Side-chain replacements in a minibinder against a Lacticaseibacillus phosphatase

Our target was a diadenosine tetraphosphatase related serine/threonine protein phosphatase from Lacticaseibacillus.

The target sequence: MTVIAVSDIHGSMTVMGHLRRMQAKYPDAVTVFCGDYIDGHPHSAEVVRSIMRQVADGRAYAILGNHDQMLLDYLRDDVNRQAWFMNGGDKTVASMVHAATGKDMPPESDASRHAMIDKYTDMGEFIAQLPTMCVYGKIIFIHAGFDLSKADPLRDTSAVDRIWIREDYIYRNDRSEPIFAHNPFDYTLVSGHTPTGLIKGRYDGDETYIETKFPKCPILAVHYDGESPRYFIDGGVHSGYKENQGNIAVFDEETGLLLDSLQTNI

The starting minibinder: MKRRKTAKEMAEEIVRTILDKELKFLGYDGKRYKATVKKEGDQYKVILESEDGKIEFWLSSPLLLYNFLKNQGIIE

Computed backbone of the complex, before any changes:
Amino acid sequence: MTVIAVSDIHGSMTVMGHLRRMQAKYPDAVTVFCGDYIDGHPHSAEVVRSIMRQVADGRAYAILGNHDQMLLDYLRDDVNRQAWFMNGGDKTVASMVHAATGKDMPPESDASRHAMIDKYTDMGEFIAQLPTMCVYGKIIFIHAGFDLSKADPLRDTSAVDRIWIREDYIYRNDRSEPIFAHNPFDYTLVSGHTPTGLIKGRYDGDETYIETKFPKCPILAVHYDGESPRYFIDGGVHSGYKENQGNIAVFDEETGLLLDSLQTNI
Amino acid sequence: MKRRKTAKEMAEEIVRTILDKELKFLGYDGKRYKATVKKEGDQYKVILESEDGKIEFWLSSPLLLYNFLKNQGIIE
Repeated sequence: MTVIAVSDIHGSMTVMGHLRRMQAKYPDAVTVFCGDYIDGHPHSAEVVRSIMRQVADGRAYAILGNHDQMLLDYLRDDVNRQAWFMNGGDKTVASMVHAATGKDMPPESDASRHAMIDKYTDMGEFIAQLPTMCVYGKIIFIHAGFDLSKADPLRDTSAVDRIWIREDYIYRNDRSEPIFAHNPFDYTLVSGHTPTGLIKGRYDGDETYIETKFPKCPILAVHYDGESPRYFIDGGVHSGYKENQGNIAVFDEETGLLLDSLQTNI
Repeated sequence: MKRRKTAKEMAEEIVRTILDKELKFLGYDGKRYKATVKKEGDQYKVILESEDGKIEFWLSSPLLLYNFLKNQGIIE
């Protein structure tokens, strides 16, 4: 069976359009949405609504990204507004308020937060139930990754690290050089969070660096012989480069092999 | 006087009643599923099994787990 993965949509309906074309090509595939549905492009509300519909129809599953958590924190108790707004949340509030009310309101205002709470309670409830990880066949989907320094990374990686980790998952923790970590699981790992154009590293025993120069962000496979691969699929959508409209990956869930993809700015 | 339970406290109570039990439900895709909920350290694992295979989810709290189970139609 096939499974479609997409991550880091960041409010782009262009990415959702690419996804729909791939879903039409694989009509029996389940879709796994790998987090960070909002922030960046101006259609955060429409993106989340589309995801909610696909999940409600039994066609998809969704997991939590760090930007999604920041929206939830804003809706609930507003303790992290400043940090989220520095990460693009102010533009997200403005676009979502406009989508719901037709008005352009200052994103920092109490009126904007009241409108967000009033119009998006169901979206807040949807985000509040998102799991941090999904295992489907031979594939583990996680937004950011695992703390591979833990004795049992599957069980012991914190919820925060599952949506925020970067270098400590991408690279070995026992070296200063950017040497790709080994995959300790008998599963293919699929993650987003770090745009692949920002990943530069080398394999153990190999002096040649692998690098895709940002803003290009193709799907990156890190694969040691005798291990299952790790796929990084963040297509750099949050960067604002209009050529960066995401990566759609299609896997065989029984083998964990990448079967097909639609990639932008590669 | 009895104080009101928080949503978190209510979720914890409900989760305790379903841990390690087998819950049967009809999925939104029309397939029959068997759900098992297990505690794994500080996390919760939901295992969904059907004739077509198995899918697992990991939730970080009883409240998230409760909300997930409701959203999936596994509990009311």

Every structure and binding outcome here was predicted by computer modelling, and none was measured.

1. Following L64W, the binder was predicted to bind more weakly. In the binder's second helix, leucine had rested against target A128, but with tryptophan the complex could not be placed reliably. Perhaps the double ring was too bulky. The starting sequence remained our working design.

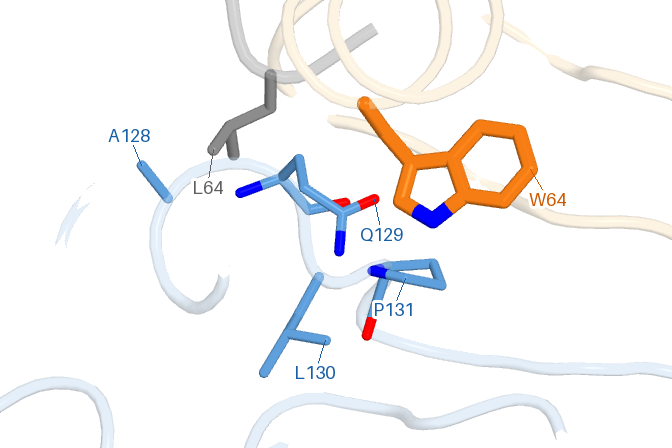
L64W on the earlier design's pose, with the old side chain gray, the new one orange, and target A128, Q129, L130 and P131 blue. Dashes in these pictures mark polar contacts in a single prediction; the text counts only contacts that most of the models share.

2. Once the binder acquired Y28L, the complex was expected to be more stable. This loop tyrosine had only grazed target V55 through G58, whereas leucine settled against A56. A smaller aliphatic side chain may have fitted more easily beside that alanine. Y28L entered the working design.

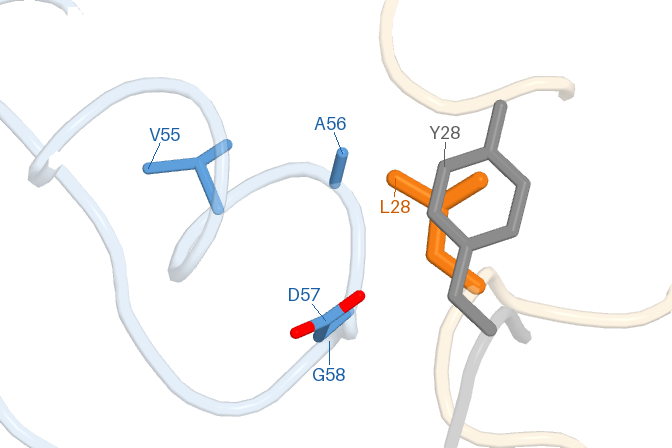
Y28L beside target V55, A56, D57 and G58.

3. I55G: a far worse binder, by prediction. From the binder's fourth strand, isoleucine had packed against target Y61, C134 and Y136, and glycine left no dependable binding arrangement. Removing the side chain probably cost hydrophobic contact and may also have loosened the strand. We kept I55.

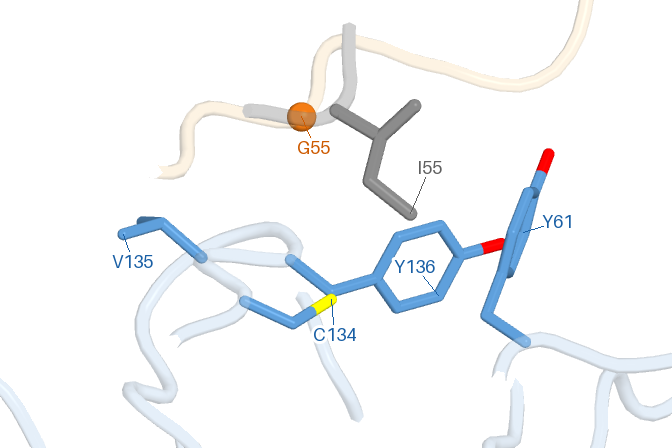
I55G on the earlier design's pose, with target Y61, C134, V135 and Y136.

4. For the L64Q variant, the computed verdict was highly beneficial. Where leucine had touched target A128, glutamine lay against Q129 and hydrogen-bonded to the backbone of L130. This suggested that the helix position faced polar groups that a hydrocarbon could not satisfy. We carried L64Q forward.

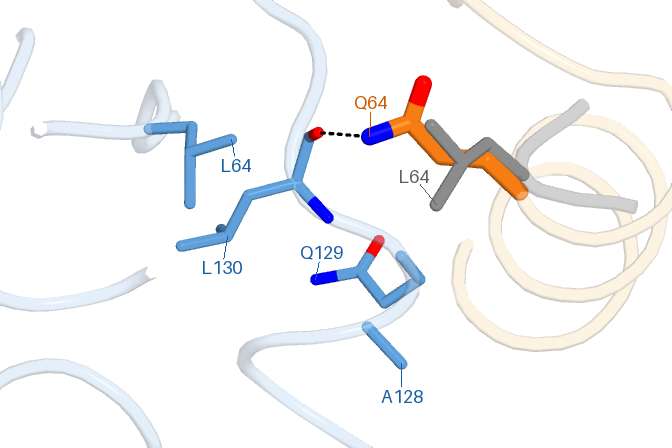
Binder L64Q beside the target's own L64, A128, Q129 and L130.

5. The F57L variant was predicted to bind worse. On the fourth strand, leucine reached the same target residues as phenylalanine: Y61, P131 and C134. Meanwhile, binder F68 traded its contact with target P131 for one with Q129. The smaller side chain may have filled this hydrophobic patch less completely, and F57 stayed.

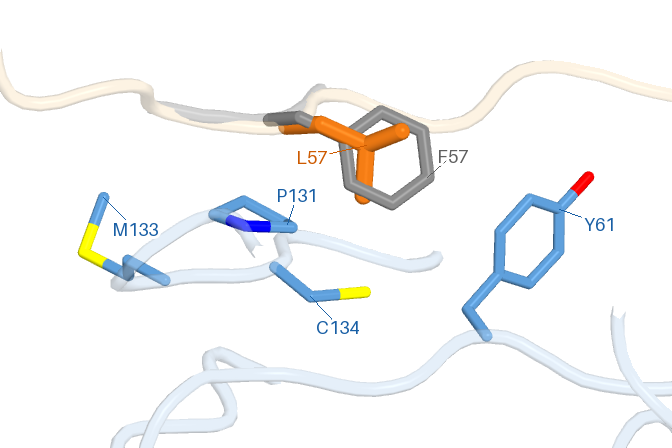
F57L among target Y61, P131, M133 and C134.

6. Following D29M, modelled binding was weaker. The loop aspartate had sat against target G58, while methionine found no lasting partner. Binder L28 gained contact with target D57, and binder Q43 with target R162, but binder I55 lost target C134. The longer side chain may have shifted how the binder sat. We retained D29.

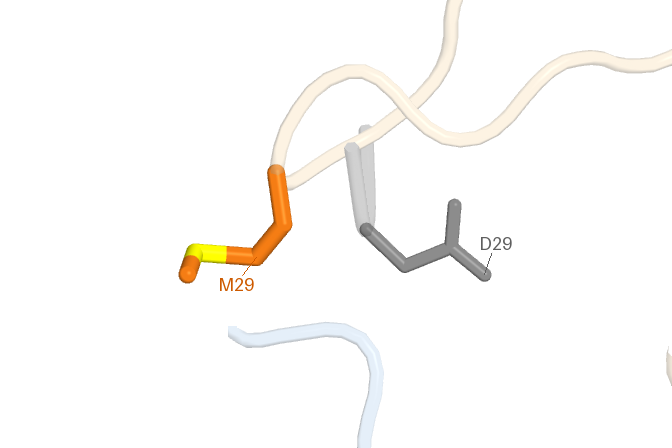
D29M, with the old binder laid onto the new pose and no target residue close enough to draw.

7. With F68S in the binder, the complex was expected to be far less stable. Phenylalanine had reached from the second helix to target P131, and the serine variant had no trustworthy placement. Aromatic rings pack well against proline, and a small polar side chain probably could not supply that surface. The working design kept F68.

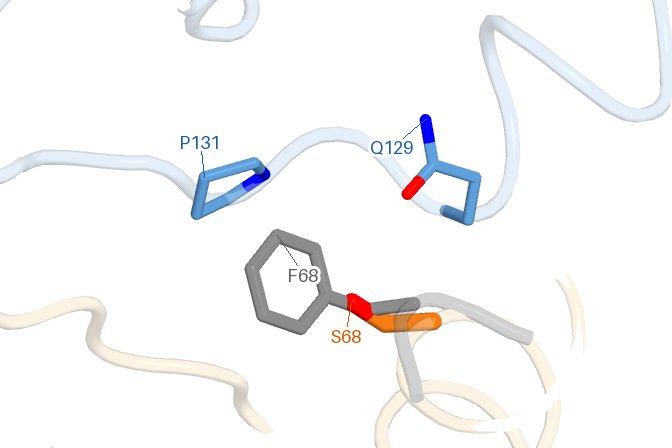
F68S beside target Q129 and P131.

8. F57Y: a much worse binder in the prediction. The strand's ring still met target Y61, P131 and C134, while binder Q43 gained target R162 and binder D29 lost target G58. Those contacts hardly explained so large a drop. One possibility was that the added hydroxyl became crowded or buried without a partner. We dropped the replacement.

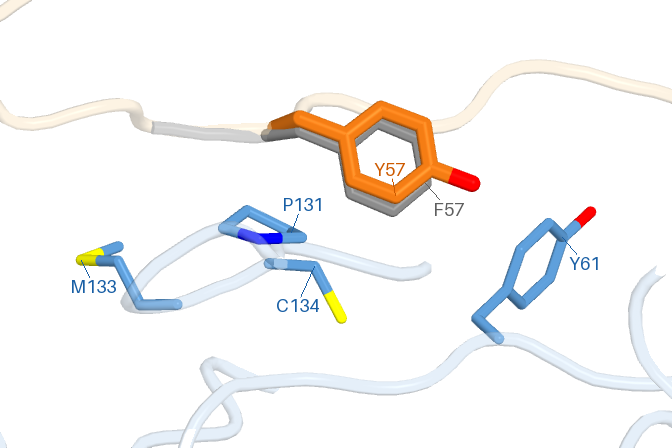
F57Y among target Y61, P131, M133 and C134.

9. The computed verdict on E56D was strongly detrimental. Both acids, on the fourth strand, packed against target V135 and made a backbone-to-backbone hydrogen bond with it, so the contacts offered no explanation. Aspartate is shorter and generally less suited to strands, which might have weakened the pairing. E56 remained.

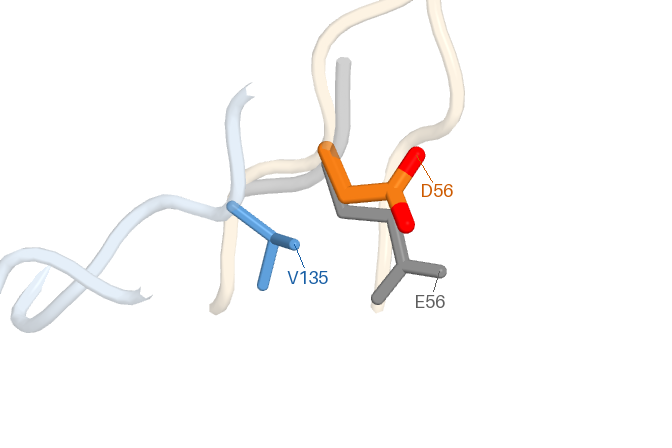
E56D beside target V135.

10. The I55Y variant was predicted to bind about as well as the working design. Tyrosine preserved this strand position's contacts with target Y61 and Y136 but gave up C134. Packing among aromatic rings may have offset that loss, something glycine could not have offered. With no clear gain, we kept isoleucine.

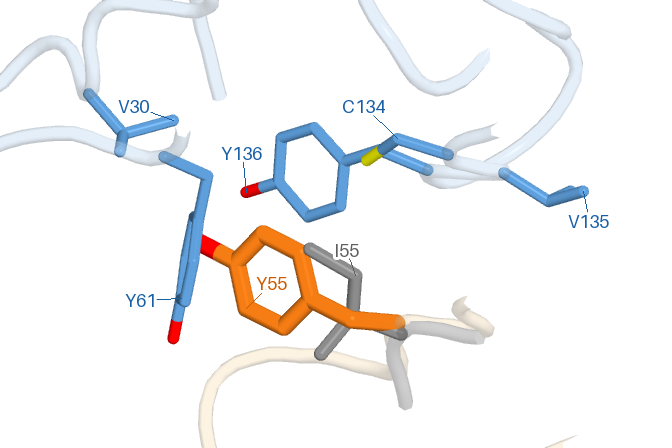
I55Y among target V30, Y61, C134, V135 and Y136.

11. Following Q64Y, the binder was predicted to bind more strongly. Tyrosine lost glutamine's hydrogen bond to the target L130 backbone, but formed one with Q69 and packed against A128 as well as Q129. Binder N67 added a hydrogen bond to the target A128 backbone, and binder Q43, on the third strand, bonded to target T132 and touched R162. A single ring with a polar tip seemed to combine packing and hydrogen bonding without tryptophan's bulk. Q64Y joined the working design.

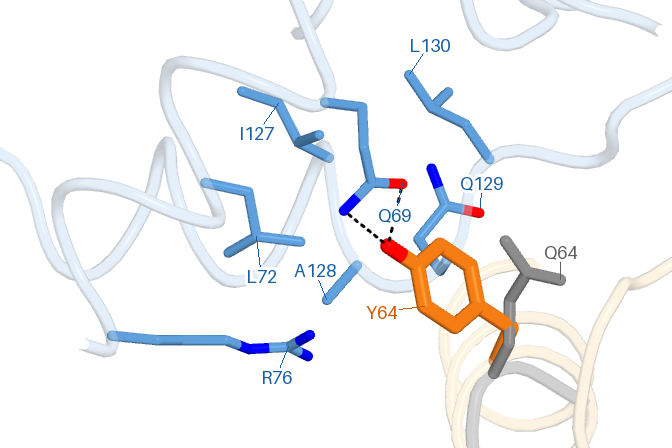
Q64Y with target Q69, L72, R76 and I127 through L130.

12. Once the binder acquired N71Y, the modelled complex was about as stable as before. On the second helix, asparagine had both touched and hydrogen-bonded to target Q129. Tyrosine kept the packing and reached target F126, but lost the hydrogen bond, and binder Q43 lost its bond to target T132. Gains and losses apparently balanced, and N71 stayed.

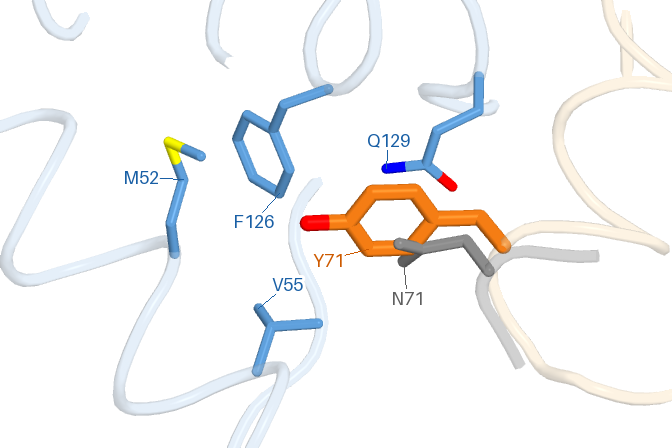
N71Y near target M52, V55, F126 and Q129.

13. F57L, now alongside Y64: a worse predicted binder. Leucine again kept the strand's contacts with target Y61, P131 and C134, and binder F68 again lost P131. Binder N71 also let go of target Q129. The repetition suggested that the F57 ring helped seat the second helix, and the working design was unchanged.

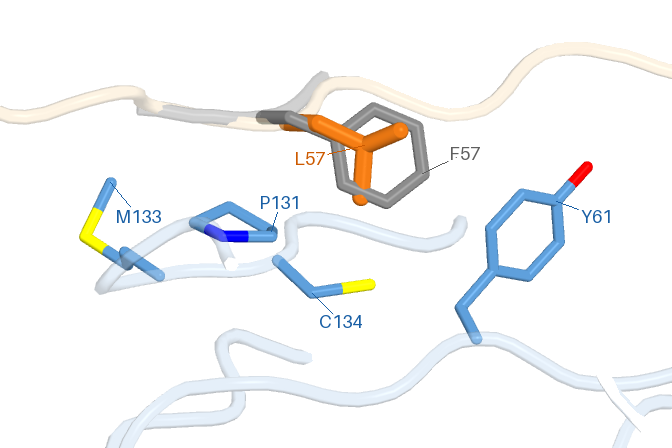
F57L beside target Y61, P131, M133 and C134.

14. For F68A, the predicted effect was severely detrimental. With the ring that had covered target P131 cut back to a methyl group, no reliable complex emerged. Because alanine suits helices well, lost packing was a likelier cause than a disrupted helix. We kept F68.

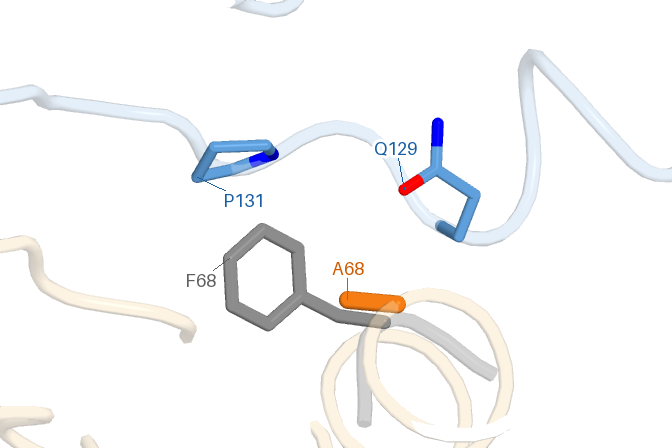
F68A on the earlier design's pose, with target Q129 and P131.

15. The F68Y variant was predicted to bind far worse. Phenylalanine's contact with target P131 gave way to an uncertain binding arrangement, even though the helix still carried a ring. Aromatic character alone was apparently insufficient, and the hydroxyl may have lacked room or a partner. The replacement was not retained.

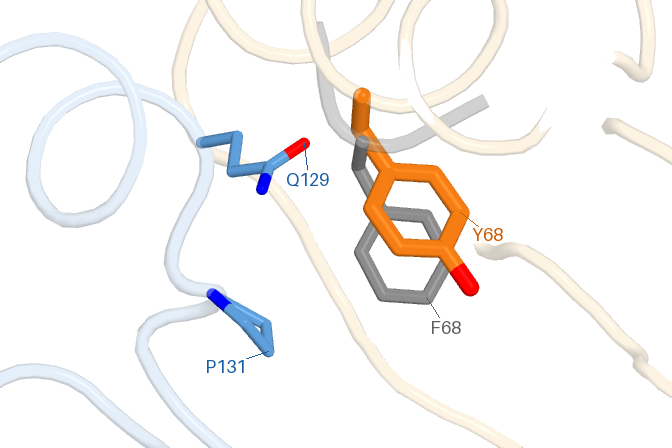
F68Y beside target Q129 and P131.

16. Following Q72T, computed binding was weaker. This glutamine on the second helix had only brushed target V55 and Y61. Threonine made no consistent contact, and binder D29 lost target G58. Such light contacts explained little, although threonine's shorter reach and poorer fit to helices might have mattered. Q72 stayed.

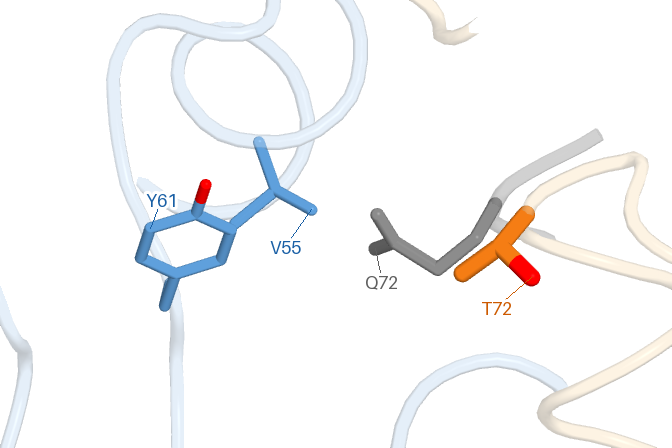
Q72T near target V55 and Y61.

The best design was therefore variant 11, carrying Y28L and L64Y, the latter reached by way of glutamine. It was predicted to bind far better than the starting minibinder, with a confidently modelled interface.

The final sequence: MKRRKTAKEMAEEIVRTILDKELKFLGLDGKRYKATVKKEGDQYKVILESEDGKIEFWLSSPLYLYNFLKNQGIIE

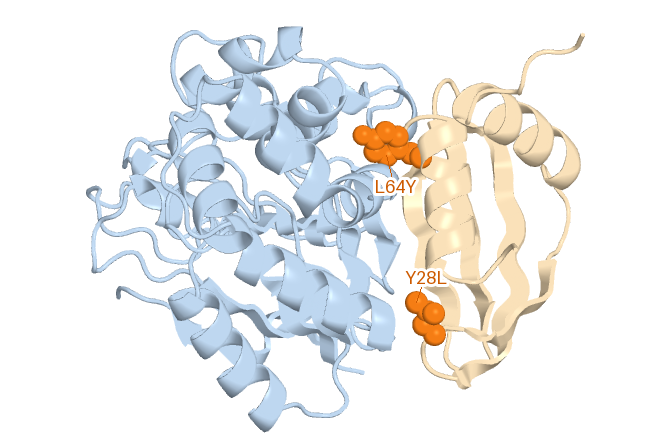
The whole final complex, with the target pale blue, the binder pale orange, and side chains that differ from the start as orange spheres.

So what did this target want from a binder? The predictions favored a strand paired with the target's own, through backbone hydrogen bonds from binder E56 to target V135 and from binder W58 to target T132 and M133. Hydrophobic side chains surrounded that pairing: binder I55, F57 and L59 together covered target Y61, P131, C134 and Y136, while W58 lay against target M133, L154 and R155. Binder position 55 accepted isoleucine or tyrosine, 56 preferred glutamate, and 57 preferred phenylalanine. W58 and L59 were never varied.

On the binder's second helix, the predictions favored phenylalanine at 68, against target P131, and a side chain at 64 that could both pack and hydrogen-bond, with tyrosine ahead of glutamine. Position 71 took asparagine or tyrosine, and 72 preferred glutamine to threonine. In the binder's loop, leucine did better than tyrosine at 28, and aspartate better than methionine at 29.

The predictions argued against tryptophan at binder position 64 and leucine at 57. They argued most strongly against stripping the side chain at 55, shrinking the one at 68, shortening E56 to aspartate, or adding a hydroxyl to either phenylalanine beside target P131.